# Reading a minibinder interface on a Rotaria NHL repeat protein

A phenylalanine sits in a loop of the NHL repeat-containing protein from Rotaria, offering its ring to a binder. Nearby lie further aromatic rings, backbone groups available for hydrogen bonding and a few charges. This is our target site, and our binder is a helical protein of 67 residues.

Target sequence: MPGVIVAGNSIGGDNATQLSGPGGIFVDVFGILYVADSQNHRIQRWDNGALSGVTVAGTGVGGSNSSQLYYPRDIVVDSNDYMYIANAGDSRIIRWAPNSNTGECIVACSGIFGNGADQISLPFALAFDSYGSIYISDTFSSRVQKFEILDSFGYDIIVNNIDEVNEDERSDST

Starting binder: DEARQRENDMIGEILLYNTKKLLKENGGKSEELKIIISLLETYLETKDEKDLDEGKKRFKKWLKSQQ

All structures here are computed, and every judgement of binding comes from a prediction about the interface rather than a measurement.

That loop phenylalanine is target F113. The binder's first helix runs past it, with M10, I11, I14 and L15 facing a surface that also includes target Y71, L122, F124 and F140. Binder E7, E13, Y17, N18 and K21 add polar contacts, while the third helix rests against target F113, G114 and F140. Each design is made from, and compared with, the best one so far, which we call the reference.

## Design 1: M10Y + L22Y

Q: What happens when M10Y + L22Y puts two tyrosines on the first helix?

A: The design ranks lower. In the reference, M10 lies against target Y71, R73 and F124, and L22 against target I112. The variant cannot be placed reliably, so its contacts are unknown. A rigid ring may fit poorly where flexible methionine sits, but either mutation could be responsible.

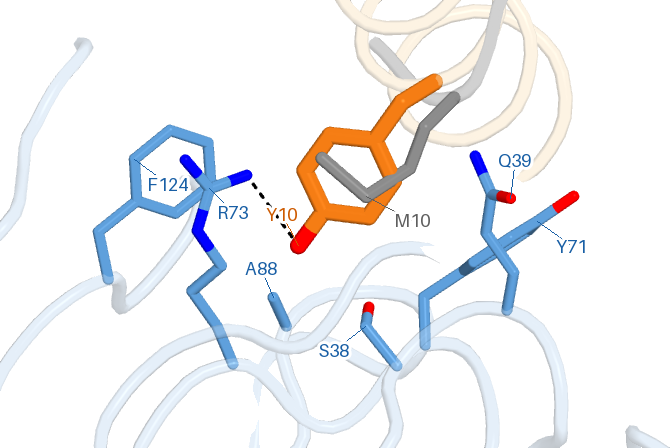
M10Y near target Y71, R73 and F124, with the old side chain gray, the new one orange and target residues blue. In every panel, a dashed line is a polar contact in that particular model; the text goes by what most predictions agree on, which may be fewer bonds.

## Design 2: M10H + I11Q

Q: How does the more polar pair M10H + I11Q fare?

A: It ranks far lower. Both original side chains touch target F124, and the variant has no trustworthy pose. Burying polar groups costs them their contact with water, which plausibly makes them poor partners for this aromatic patch.

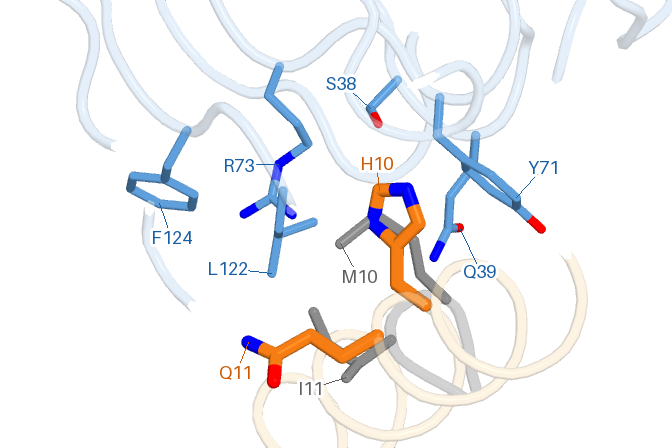
M10H + I11Q beside target Y71, R73, L122 and F124.

## Design 3: Y17W

Q: Does a larger ring, Y17W, make a difference?

A: The ranking is about the same. Y17 packs against target Y70 and hydrogen bonds to target S64. Tryptophan keeps the packing and drops the bond, suggesting that the bond contributes little.

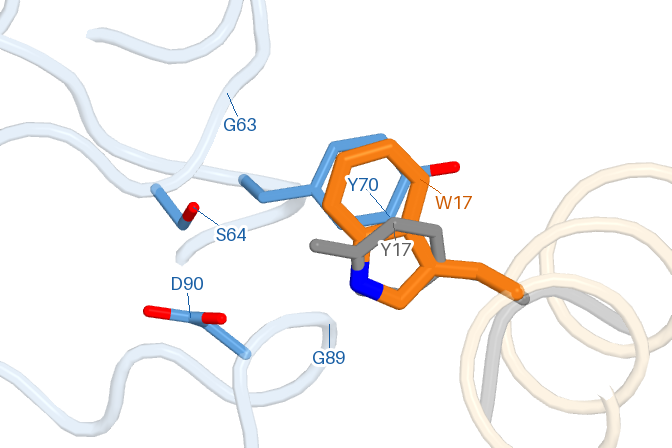
Y17W with target S64, Y70 and D90.

## Design 4: Y17H

Q: And a smaller ring, Y17H?

A: The predicted effect is again neutral. Histidine also stays on target Y70 without bonding to target S64, so this position seems to accept rings of quite different sizes.

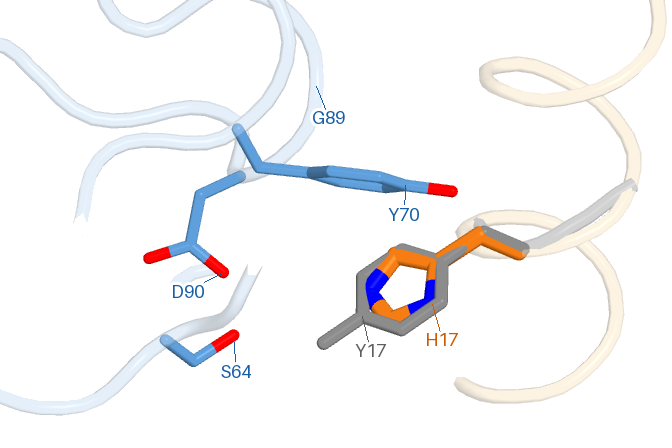
Y17H with target S64, Y70 and G89.

## Design 5: N18M + K21F

Q: Suppose N18M + K21F makes two polar positions hydrophobic. What follows?

A: The pair is expected to hurt. Binder N18 hydrogen bonds to target S91 and the G89 backbone. Binder K21, though near target R92, forms a salt bridge with target D90 and bonds to the G111 backbone. The new pose is uncertain, but neither replacement side chain can make those bonds, a likely reason for the drop.

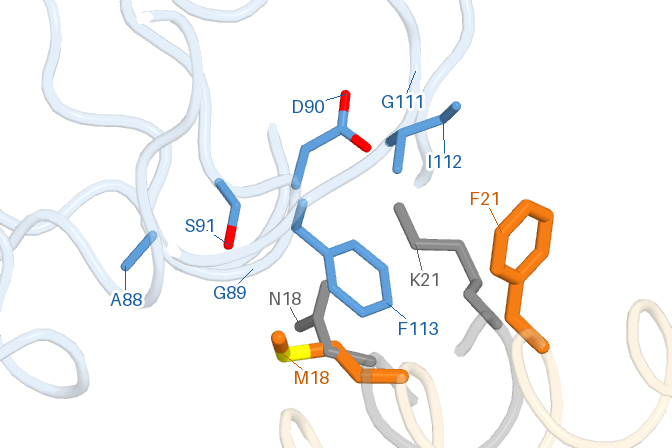
N18M + K21F among target G89, D90, S91, G111 and F113.

## Design 6: Y17S + K64M

Q: Where does Y17S + K64M, spanning the first and third helices, land?

A: It ranks lower than the reference. Serine still touches target Y70 but loses the bond to target S64, while binder position 64 only grazes target N115 before and after. Since tryptophan and histidine manage without that bond, the missing ring is the likelier cause, though K64M is not ruled out.

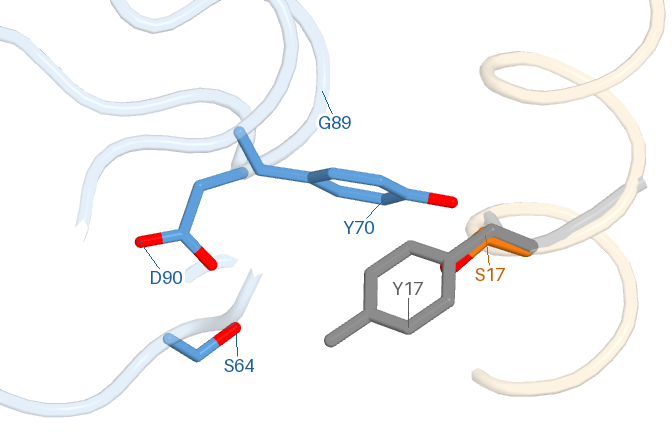
Y17S beside target S64 and Y70.

## Design 7: I14R

Q: What does I14R do in the middle of the first helix?

A: Its predicted effect is negative. I14 nestles among target Y71, G89 and L122, and with arginine no dependable pose emerges. A long, charged side chain probably suits this largely nonpolar spot poorly.

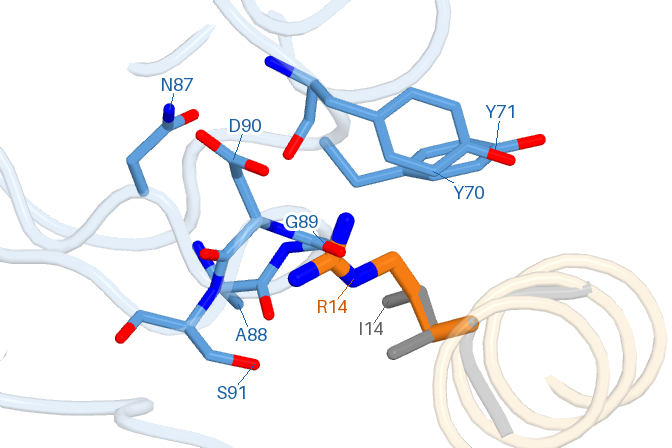
I14R laid onto the earlier design's pose, near target Y70, Y71, G89 and D90.

## Design 8: K56R

Q: K56R exchanges one positive side chain for another on the third helix. Does it matter?

A: The design stays roughly level. Lysine leans on target F140, whereas arginine finds no lasting contact, so this bit of packing appears dispensable.

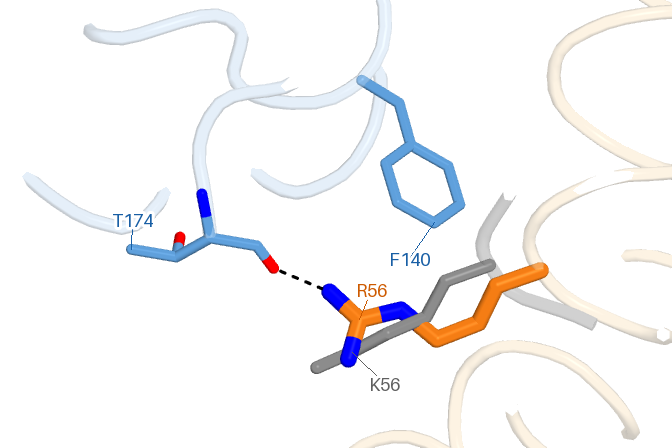
K56R with target F140 and T174.

## Design 9: L63V

Q: What about shortening a side chain near the binder's end, with L63V?

A: The ranking hardly moves. Valine keeps leucine's contact with target G114 and adds target N115, while binder E13 loses its hydrogen bond to target Y71. These shifts may cancel, or each may be minor. The starting binder remains the reference.

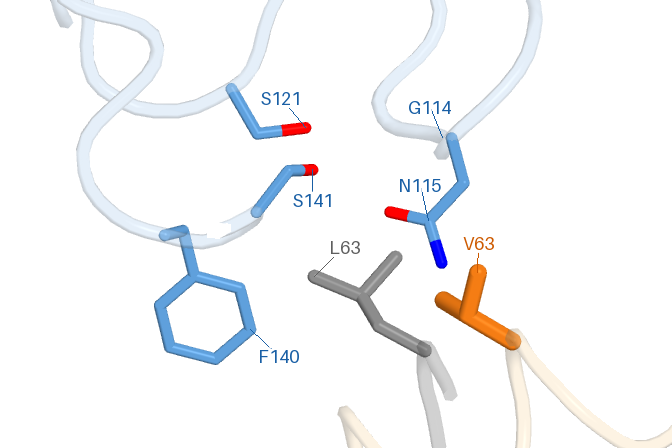
L63V near target G114, N115 and F140.

## Design 10: L22N

Q: How does a small amide in place of leucine, L22N, compare?

A: It ranks higher and becomes the reference. Leucine packs against target I112, but asparagine only brushes target I112 and F113, and binder E25 also loses its packing on I112. The contacts do not explain the gain.

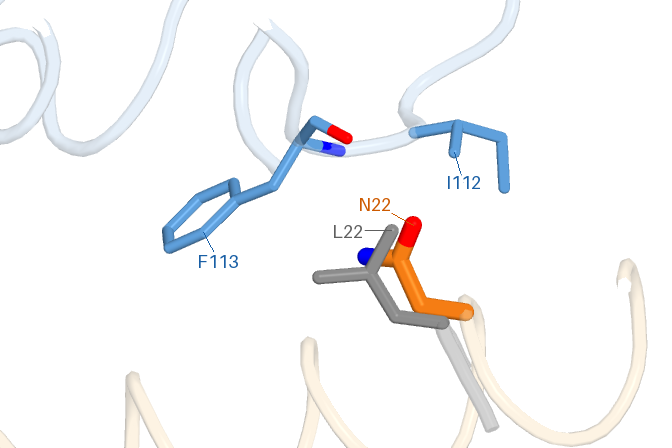
L22N beside target I112 and F113.

## Design 11: N18Q + N22L + F59L

Q: N18Q + N22L + F59L lengthens an amide, restores a leucine and removes a ring from the third helix. What is the net result?

A: The predicted effect is positive, and all three mutations pass into the reference. Q18 keeps asparagine's bonds to target G89 and S91 and its packing on target F113. L22, like N22, only skims the target loop. L59 meets target F113 and F140, as phenylalanine does.

Elsewhere, binder L15 gains packing on target F113. Lost are I11's packing on target F124, K21's salt bridge with target D90 and a backbone hydrogen bond between L63 and target N115. A smaller residue at 59 may fit the target's rings more comfortably, but this design cannot apportion the credit.

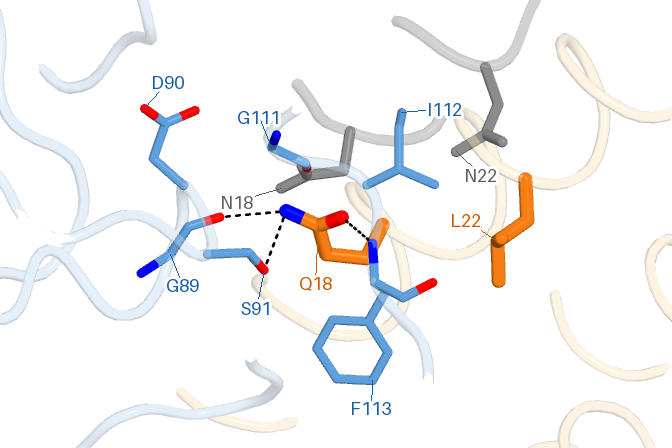
N18Q + N22L with target G89, S91, I112 and F113.

## Design 12: K21L

Q: What if K21L removes a positive charge from the first helix?

A: No real change is predicted. In this reference K21 already lacks its salt bridge. Leucine gives up the bond to the target G111 backbone, avoids the like charge of target R92 and packs on target I112. Binder Q18 takes over bonding to G111, and L22 settles against target I112 and F113, so gains may offset losses. We keep lysine.

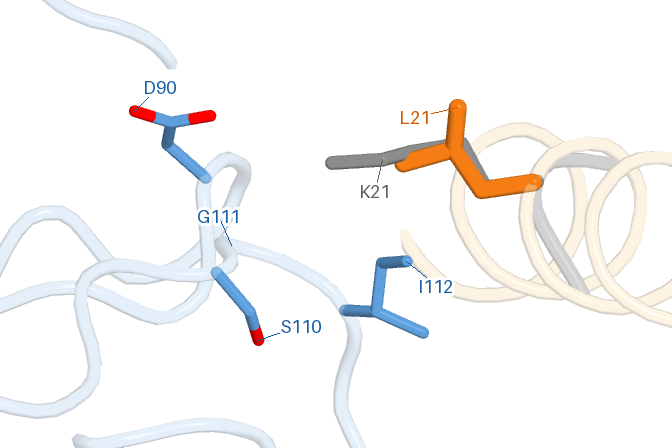
K21L near target D90, G111 and I112.

## Design 13: R4M

Q: Does R4M, near the start of the binder, shift the ranking?

A: It ranks about the same and is not kept. Neither arginine nor methionine holds a consistent contact with the target, as we might expect of a position outside the interface.

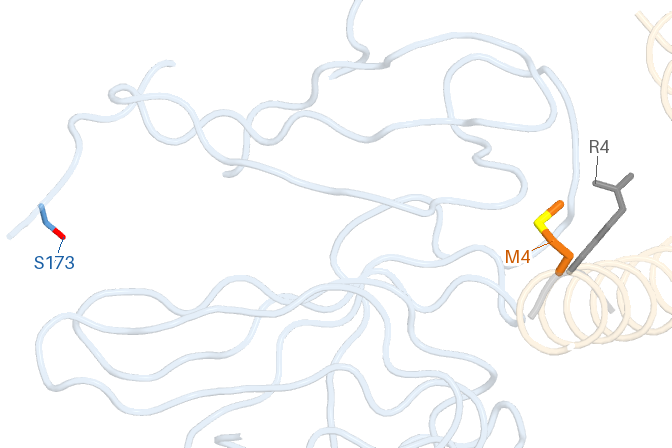
R4M with target S173.

## Design 14: Q18N + L59I

Q: Q18N + L59I brings back the shorter amide and swaps leucine for its isomer. How does it fare?

A: The pair is expected to help, and this design is the new reference. Both positions keep their partners: target G89, S91 and F113 for N18, and target F113 and F140 for I59. Binder K21 regains its salt bridge with target D90, and L22 packs on target F113. Isoleucine branches closer to the backbone and may fit the rings better, though the shorter amide could also contribute.

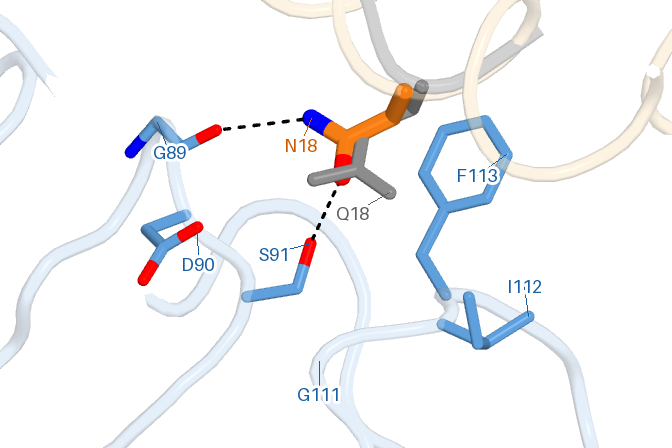
Q18N among target G89, D90, S91 and F113.

## Design 15: M10A + L15M + E25M

Q: What comes of removing one methionine and adding two, in M10A + L15M + E25M?

A: The predicted effect is strongly negative. A10 still reaches target Y71 but no longer R73 or F124. M15 keeps target F140 while losing F113 and L122, and binder position 25 remains at the fringe of target I112.

Binder K56 also leaves target F140. New backbone hydrogen bonds, from R6 to target Q39 and L63 to target N115, do not compensate, nor does I11 packing on target F124. Thinner packing at 10 and 15 is the probable cause.

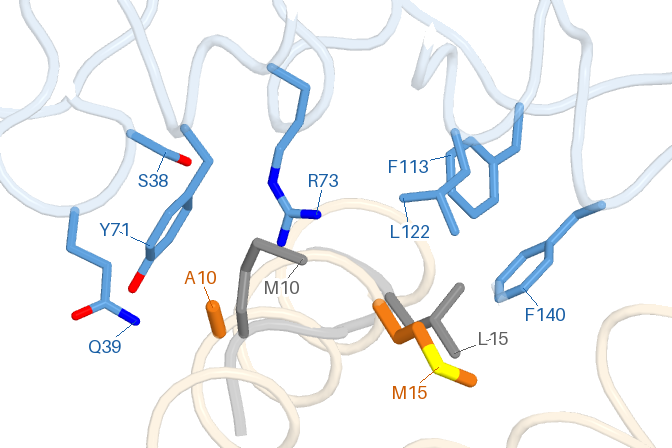
M10A + L15M with target Y71, R73, F113, L122 and F140.

## Design 16: I11F + I14Y + L63H

Q: And if I11F + I14Y + L63H turns three branched side chains into rings?

A: This design ranks far lower. Where I11 only grazes target F124, F11 packs on target L122, F124 and F140. H63 adds target F113 and F140 to its contact with G114. Y14 keeps target G89 and L122 but trades Y71 for A88, and binder E13 loses its bond to Y71.

Meanwhile M10 gains target Q39, Y17 bonds to the target S64 backbone and E25 packs on target I112. A longer list of contacts need not mean a better fit: the rings may push the helix out of its preferred seat.

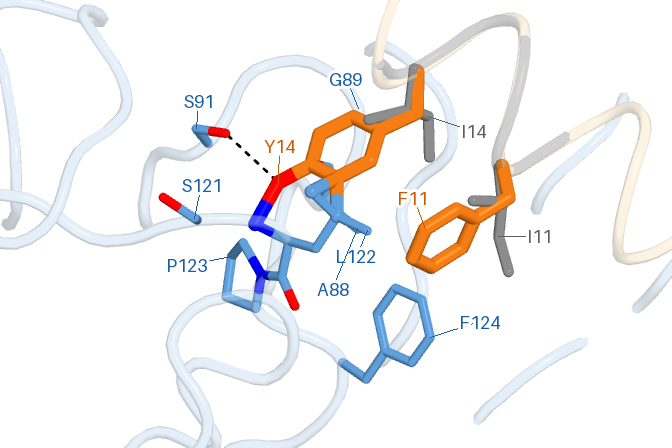
I11F + I14Y against target A88, G89, L122 and F124.

## Design 17: E7L + I14V

Q: E7L + I14V removes a charge and trims one carbon from an isoleucine. What should we expect?

A: The combination is expected to hurt, so the reference stands. E7 forms a salt bridge with target R73, whereas leucine has no stable partner. V14 retains isoleucine's contacts with target Y71, G89 and L122. The lost bridge is the more visible explanation, although valine may also fill its space less well.

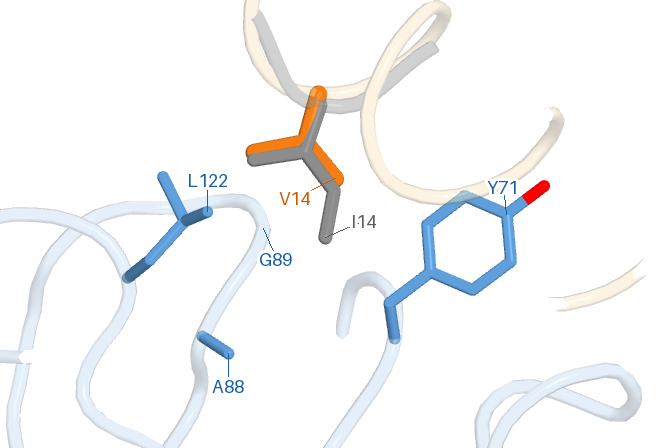
I14V among target Y71, A88, G89 and L122.

## What the predictions favor

The best binder overall is design 14: DEARQRENDMIGEILLYNTKKLLKENGGKSEELKIIISLLETYLETKDEKDLDEGKKRIKKWLKSQQ

It ranks far higher than the start, and its interface is predicted with confidence. Because positions 18 and 22 return to their original residues, it differs from the start only by F59I, so that comparison isolates one mutation. Both side chains touch target F113 and F140, suggesting that the gain lies in how well they fit.

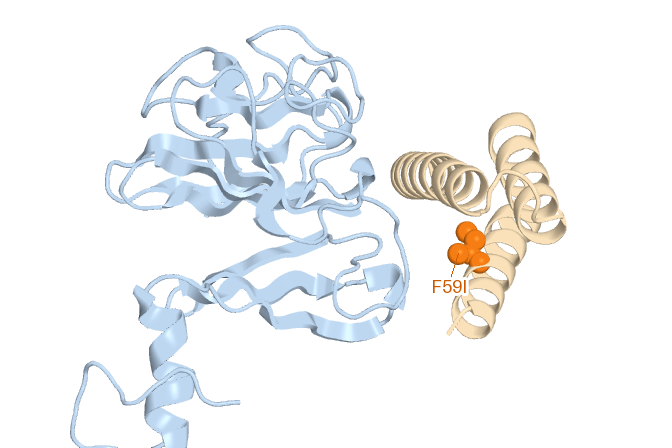
The whole final complex, with the target pale blue, the binder pale orange and the F59I side chain as orange spheres.

Against target F113 and F140, the predictions favor a branched aliphatic residue at binder position 59, with isoleucine ahead of phenylalanine. On the first helix they favor flexible M10 across target Y71, R73 and F124, compact I14 against target Y71, G89 and L122, and L15 against target F113, L122 and F140.

Around this core, they favor an acid at 7 facing target R73, an amide at 18 for target G89 and S91, and a ring at 17 over target Y70. Much of this evidence comes from combined mutations, so the individual preferences are tentative. Binder positions 4, 21, 56 and 63 each tolerate the single substitution tried, and asparagine at 22 is expected to help in the starting binder, though it is untested alongside I59.

The predictions argue against putting polar groups or bulky rings into the first helix's hydrophobic face, thinning its packing, or replacing E7 and N18 with hydrocarbon-rich side chains. They favor a closely fitting nonpolar core with its polar partners kept at the edges.